A tyrosine near the amino terminus of tRNA-specific adenosine deaminase, with its aromatic face and polar hydroxyl, was the most distinctive residue of the site studied here. The binder was a two-helix miniprotein of 65 residues. All structures and shifts in binding came from computation, not experiment.

Target: MATPKDYAFMRRALELAELAAERGEVPVGAVLVREGKIIGEGSNRPIGNCDPSAHAEIVALRRAAEAEQNYRLPNTTLYVTIEPCTMCFGTLMHARISRLVFGAQEPRAGVVESQLKLAEAGFFNHKISVESGVMAEEAGRLVREFFHDRR

Starting binder: DFKLAFDILLDYMEIVYEEYEKVKNSKDNSPEKERLLRYYEELFKIFERLFDELDRAYYEEKKAR

A model of the two together, with the target as the first chain:
Amino acid sequence: MATPKDYAFMRRALELAELAAERGEVPVGAVLVREGKIIGEGSNRPIGNCDPSAHAEIVALRRAAEAEQNYRLPNTTLYVTIEPCTMCFGTLMHARISRLVFGAQEPRAGVVESQLKLAEAGFFNHKISVESGVMAEEAGRLVREFFHDRR
Amino acid sequence: DFKLAFDILLDYMEIVYEEYEKVKNSKDNSPEKERLLRYYEELFKIFERLFDELDRAYYEEKKAR
């Protein structure tokens, strides 16, 4: 069951997603939290950064890792508005995060509940607990409106 | 206005969550435990929907500016 704090942090991730949309980026936002405090924020920016890996999750993880001077980020929860892809999920595993909370499913590229169930795969040497559906309707709407407006 | 509304709703969600956790972690094995867990789960779902509707209203206010 999602917690009340999960809703507060997902709301912040949605604000970051809105900022990405304002820059012409697909509206995905992410925050990394430890002990009730945000330690890294990210919004989708592959176009602006000319970096195919600059997804919201990756940006948030990089900022937290730089601030802590450590690529491992244990005892953290990542909040992201949209279900992670293969690249992002793999990065979450390398960062050793404890918990993933996401909003809307990504049926085409999502690998947590959609195309694959990588959090349940047995070959990782680390386990991430997953909560989904937190503010999913709003997260999905933001993405759908972004693509509709760009046609 | 919206900040206060979000804060109030989160406070109520916290109360419901805390009561759910107390029941979940109790040593009670009666059918009453299962009924209470279901009650709080459904109540929390109602607050989740209200949170979503409040966020939609906030977004529409920002967009209209």
């Amino acid at each position: 069951m999602a917690t009340p704090k999960d809703y507060a942090f997902m709301r912040r991730a949605l604000e970051l997603a809105e900022l990405a949309a304002e820059r012409g980026e697909v509206p995905v936002g992410a925050v990394l939290v430890r002990e009730g405090k945000i330690i890294g924020e990210g919004s989708n920016r592959p176009i602006g950064n000319c970096d195919p890996s600059a997804h919201a999750e990756i940006v948030a993880l990089r900022r937290a890792a730089e601030a802590e001077q450590n690529y491992r980020l244990p005892n953290t929860t990542l909040y992201v508005t949209i279900e992670p892809c293969t690249m992002c999920f793999g990065t979450l595993m390398h960062a050793r995060i404890s918990r993933l909370v996401f909003g809307a499913q990504e049926p085409r590229a999502g690998v947590v509940e959609s195309q694959l169930k990588l959090a349940e795969a047995g070959f990782f040497n680390h386990k991430i607990s997953v909560e989904s559906g937190v503010m999913a309707e709003e997260a999905g709407r933001l993405v759908r409106e972004f693509f509709h407006d760009r046609r | 206005d919206f900040k206060l509304a979000f804060d109030i709703l989160l406070d109520y969600m916290e109360i419901v969550y805390e009561e759910y956790e107390k029941v979940k972690n109790s040593k009670d094995n009666s059918p009453e435990k299962e009924r209470l867990l279901r009650y709080y789960e459904e109540l929390f779902k109602i607050f989740e929907r209200l949170f979503d509707e409040l966020d939609r209203a906030y977004y529409e206010e920002k967009k209209a500016r």

## Positions 10, 14 and 56

The first candidate had phenylalanine in place of the binder's Leu10, proline in place of Glu14 and glutamate in place of Arg56, and was predicted to bind more weakly. Neither it nor the starting binder could be placed reliably on the target, so contacts offered no explanation. Proline tends to disrupt helices, but its effect was not isolated. The starting sequence remained the working design.

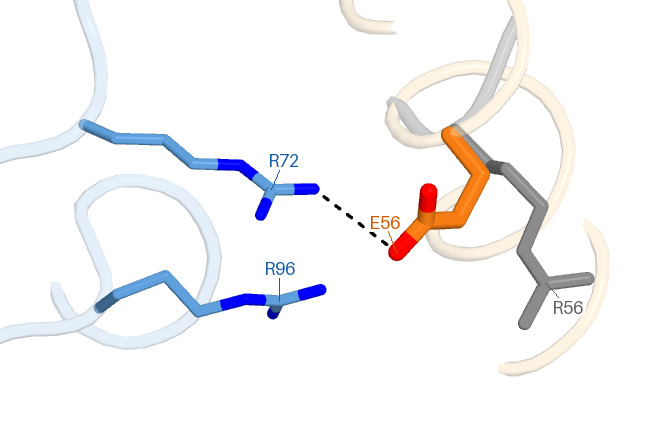
Glutamate in place of Arg56 with target Arg72 and Arg96, the old binder laid onto the new pose (old side chain gray, new orange, target residues blue). Dashes in these pictures mark polar contacts in a single prediction; the text goes by what most predictions agree on, which may be fewer bonds.

## Position 55

With glycine in place of Asp55, predicted affinity increased greatly. A well-defined complex emerged, in which Gly55 only grazed the target's Glu138. The benefit probably lay in what was removed: an aspartate there could have crowded the surface or repelled that glutamate. This became the working design.

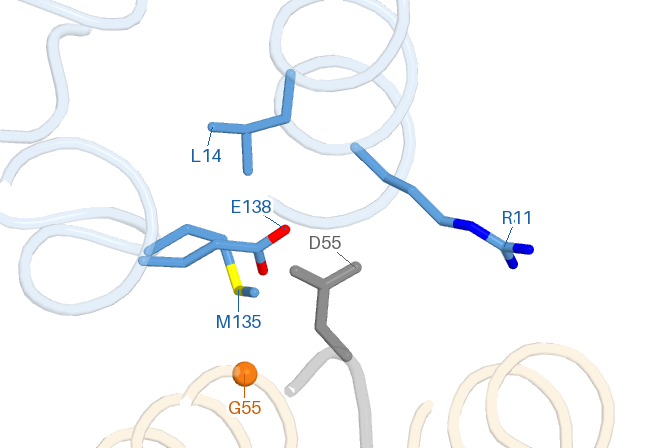
Glycine in place of Asp55, with target Arg11, Leu14, Met135 and Glu138.

## Position 51

Tyrosine in place of Phe51 was predicted to bind far more weakly. The phenylalanine had rested against the target's Tyr7 and Met135, whereas the candidate had no dependable binding geometry. In this setting the added hydroxyl may have been hard to accommodate. Phe51 stayed.

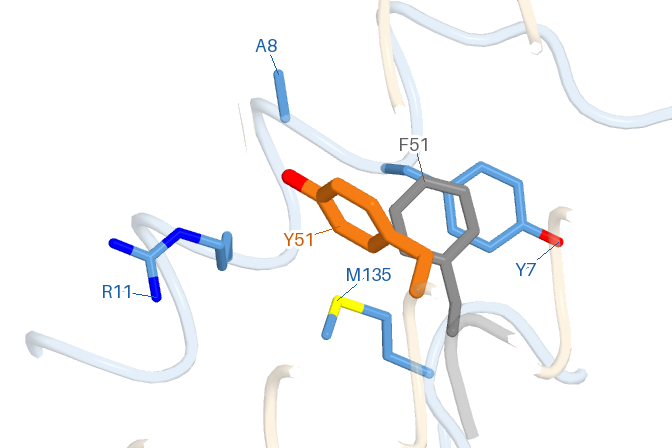
Tyrosine in place of Phe51, with target Tyr7, Ala8, Arg11 and Met135.

## Positions 14, 17 and 62

Arginine in place of Glu14, glutamate in place of Tyr17 and alanine in place of Lys62 together decreased predicted affinity sharply. Glu14 had touched the target's Pro4, Tyr17 had covered its Met1, Thr3 and Pro4, and Lys62 had formed a salt bridge with its Glu18. The candidate could not be positioned with confidence and was dropped, with no single change identifiable as the cause.

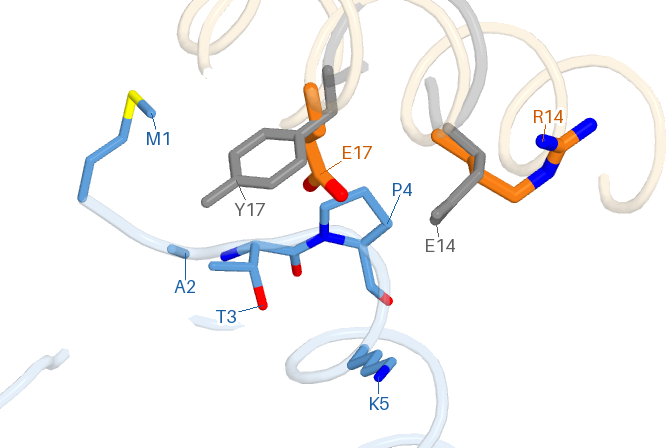
Glutamate in place of Tyr17 and arginine in place of Glu14, laid onto the earlier pose beside target Met1 through Lys5.

## Position 44

A candidate with tyrosine in place of Phe44 was predicted to bind more tightly. Phenylalanine had contacted only the target's Met1; tyrosine also reached Pro4 and hydrogen-bonded to the backbone of Ala2. An exposed loop backbone is a natural partner for a hydroxyl, and this bond plausibly anchored the binder.

The binder also shifted. Its Glu48 gained packing and a hydrogen bond with target Tyr7, and its Asp52 met Met135. Its Phe6, Met13 and Tyr59 left target Met135, Thr3 and Arg141, respectively. Tyr44 was carried forward.

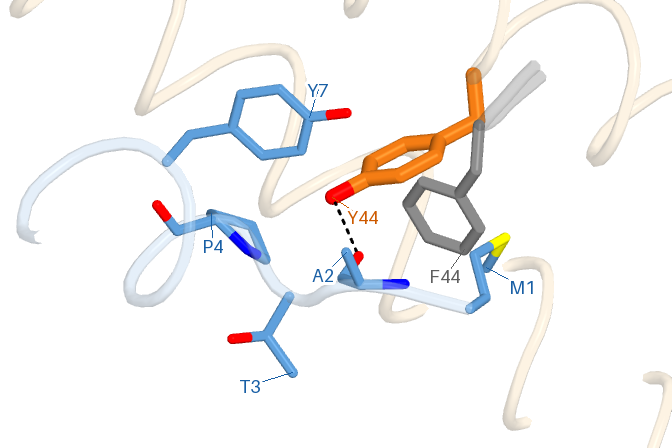
Tyrosine in place of Phe44, with target Met1, Ala2, Thr3, Pro4 and Tyr7.

## Position 57

Predicted affinity decreased with isoleucine in place of Ala57. Neither residue made lasting contact with the target, and only like-charge encounters were lost elsewhere, so the contacts did not explain the result. Alanine, the better helix former, was kept.

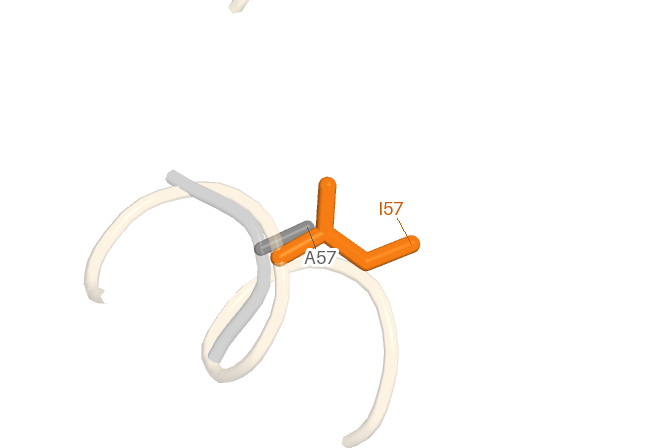
Isoleucine in place of Ala57, with no target residue near enough to be drawn.

## Position 48

Phenylalanine in place of Glu48 brought a steep fall in predicted affinity. Glutamate had both leaned on the target's Tyr7 and hydrogen-bonded to it, and without it the complex became uncertain. A bulky ring unable to make that bond was apparently a poor substitute, even beside another aromatic residue. Glu48 remained.

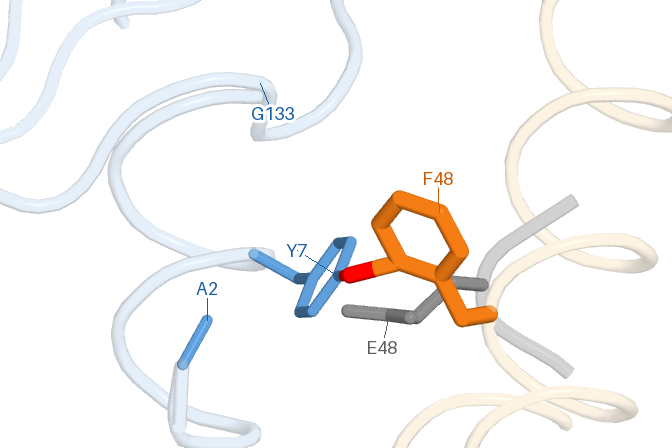
Phenylalanine in place of Glu48, with target Ala2, Tyr7 and Gly133.

## Position 17

With tryptophan in place of Tyr17, the binder was predicted to bind more weakly. The larger ring kept the contacts with target Met1, Thr3 and Pro4 and added Ala2, but the binder's Leu10 came away from Pro4. Extra bulk may have disturbed the neighboring fit, and the change was discarded.

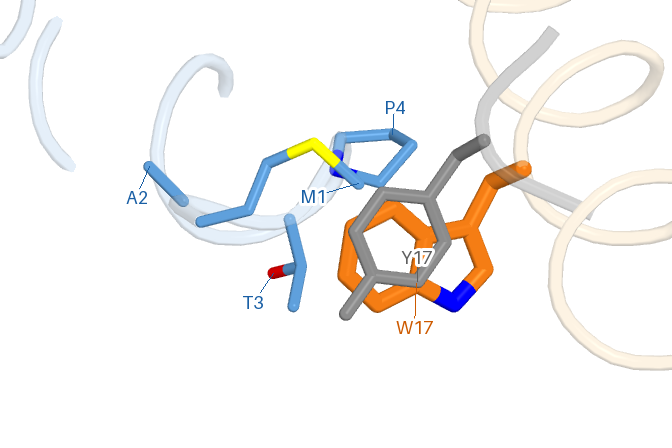
Tryptophan in place of Tyr17, with target Met1 through Pro4.

## Positions 6, 17 and 59

Leucine in place of Phe6, lysine in place of Tyr17 and aspartate in place of Tyr59 gave a candidate predicted to bind much more weakly. The original rings had lain against the target: Phe6 on Arg11, Tyr17 on the amino terminus, and Tyr59 on Glu18 and Leu142. No trustworthy complex remained. Lost aromatic surface was a likely cause, though the changes could not be weighed separately, and none was kept.

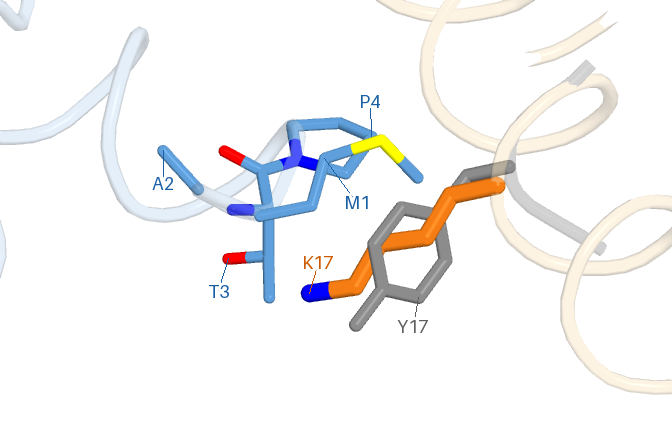
Lysine in place of Tyr17, laid onto the earlier pose beside target Met1 through Pro4.

## Positions 44, 55 and 61

Phenylalanine in place of Tyr44, serine in place of Gly55 and leucine in place of Glu61 left predicted affinity about the same. Phe44 retained only target Met1, giving up Pro4 and the Ala2 hydrogen bond. Ser55 pressed against target Glu137 and Glu138, while position 61 stayed clear of the interface.

As the binder moved, its Glu48 left Tyr7 and its Asp52 left Met135. In exchange, its Phe6 reached both of those target residues and its Asp7 paired with Arg11. Gains and losses seemingly balanced, and the working design stood.

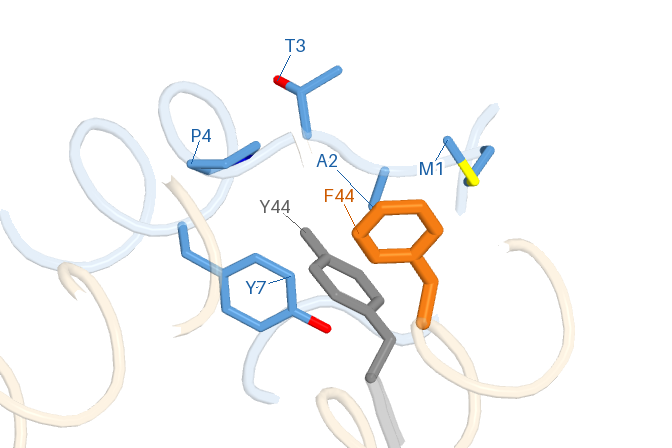
Phenylalanine in place of Tyr44, with target Met1, Ala2, Thr3, Pro4 and Tyr7.

## Position 10

Arginine in place of Leu10 decreased predicted affinity drastically. Leucine had sat against the target's Pro4 and Ala8, and the candidate had no convincing placement. That small nonpolar patch probably offered nothing to compensate a buried charge. Leu10 was retained.

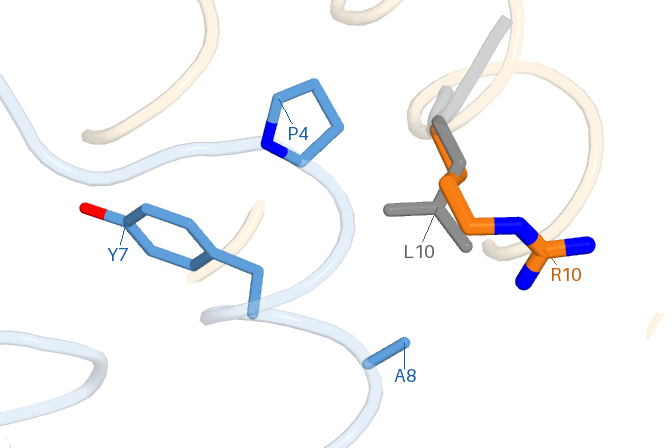
Arginine in place of Leu10, with target Pro4, Tyr7 and Ala8.

## Position 51

A candidate bearing histidine in place of Phe51 was predicted to bind far more weakly. The smaller, more polar ring still touched target Tyr7 and Met135 but no longer reached Arg11. The binder's neighboring Asp52 lost Met135 and its hydrogen bonds to the backbone of Ala136 and Glu137, although Tyr59 gained target Arg141 and Glu145. A larger ring seemed necessary to seat this part of the helix, and histidine was rejected.

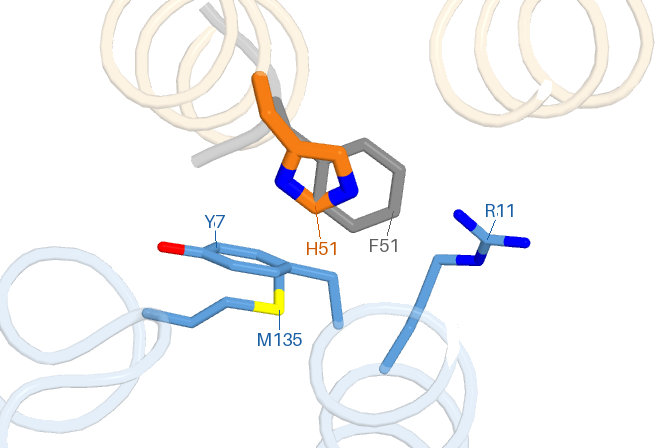
Histidine in place of Phe51, with target Tyr7, Arg11 and Met135.

## Position 56

Predicted affinity fell heavily with isoleucine in place of Arg56. Arginine had lain along the target's Arg141 despite their like charges; isoleucine touched Glu137 instead. The binder's Glu60 gained a salt bridge with Arg141, but its Asp52 lost a hydrogen bond to the backbone of Glu138, and its Tyr59 left Glu18. A short, branched side chain may have fitted poorly where a long, flexible one had been. Arg56 stayed.

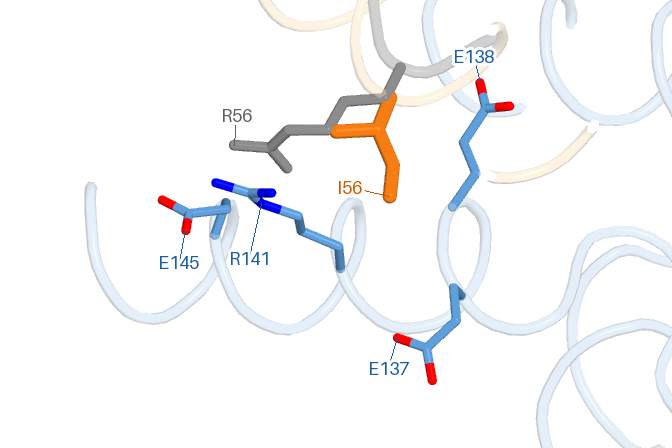
Isoleucine in place of Arg56, with target Glu137, Glu138, Arg141 and Glu145.

## Position 62

Alanine in place of Lys62, now on its own, was predicted to weaken binding. It removed both a salt bridge with target Glu18 and a like-charge approach to Arg11. The attraction apparently outweighed the repulsion, and lysine was kept.

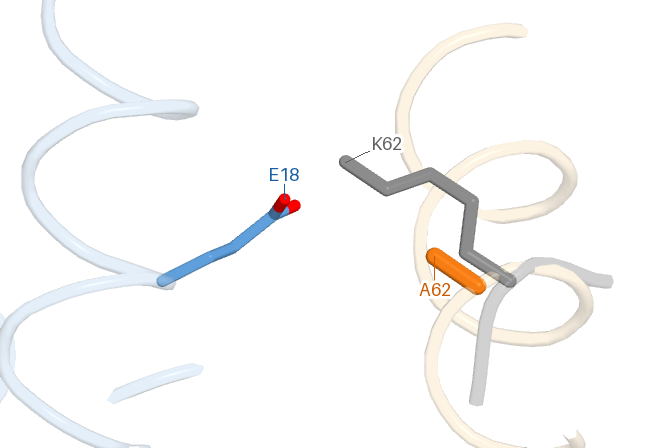
Alanine in place of Lys62, with target Glu18.

## Positions 41, 51 and 56

With lysine in place of Glu41, tyrosine in place of Phe51 and methionine in place of Arg56, predicted affinity increased. Lys41 just brushed target Met1, where glutamate had made no lasting contact. Tyr51 preserved the packing on target Tyr7, Arg11 and Met135 and added a hydrogen bond to Arg11. Met56 spread across target Glu137, Glu138 and Arg141, supplying length without a repelling charge.

Tyr51 alone had fared badly in an earlier design that lacked Tyr44, so its value seemed to depend on its surroundings. No one change could take the credit, and all three entered the working design.

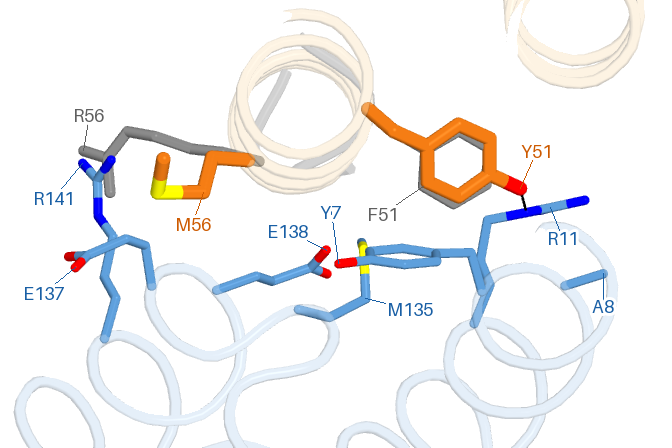
Tyrosine in place of Phe51 and methionine in place of Arg56, with target Tyr7, Ala8, Arg11, Met135, Glu137, Glu138 and Arg141.

## Position 17

Tryptophan in place of Tyr17, tried on the new working design, was again predicted to bind more weakly. It once more added target Ala2 to the existing contacts, but this time the binder's distant Tyr59 lost Glu18. The larger ring may have nudged the whole binder, and tyrosine remained.

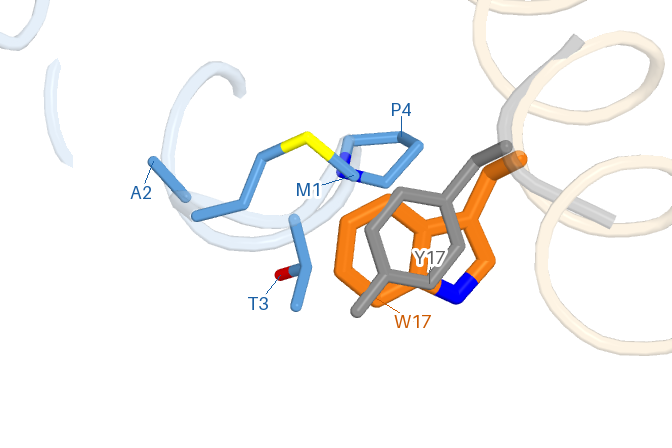
Tryptophan in place of Tyr17, beside target Met1, Ala2, Thr3 and Pro4.

## The design and its target

The best design carried Lys41, Tyr44, Tyr51, Gly55 and Met56. It had a confidently modelled interface and was predicted to bind far more tightly than the starting binder.

Its sequence: DFKLAFDILLDYMEIVYEEYEKVKNSKDNSPEKERLLRYYKELYKIFERLYDELGMAYYEEKKAR

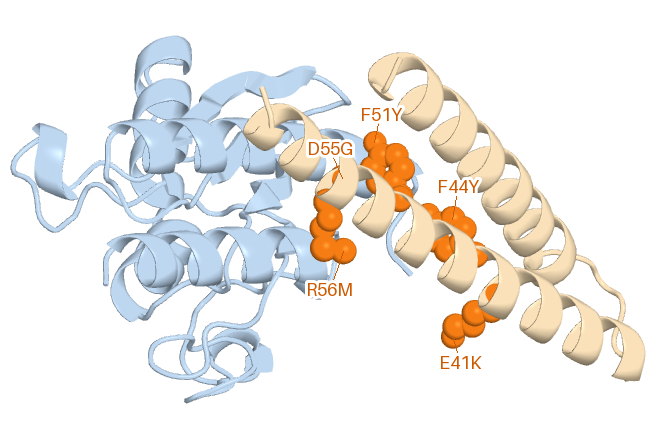
The whole complex, with the target pale blue, the binder pale orange and side chains that differ from the start as orange spheres.

At the target's amino terminus, the predictions favored nonpolar and aromatic cover: leucine at binder position 10, tyrosine at 17, and a tyrosine at 44 that could bond to the backbone. In the center they favored glutamate at 48 for target Tyr7, and phenylalanine or, in suitable surroundings, tyrosine at 51. The binder's Asp52, never varied, held the backbone of target Ala136 through Glu138.

Toward the target's charged helices, they favored a small, uncharged residue at 55, a long, flexible one at 56, and lysine at 62 for Glu18. The binder's Phe6 and Tyr59 added packing, while its Glu60 and Lys63 paired with target Arg141 and Glu145.

The predictions argued against arginine at 10, tryptophan at 17, phenylalanine at 48, histidine at 51, aspartate at 55 and isoleucine at 56 or 57. An added contact was no guarantee of higher predicted affinity when others were lost along the way.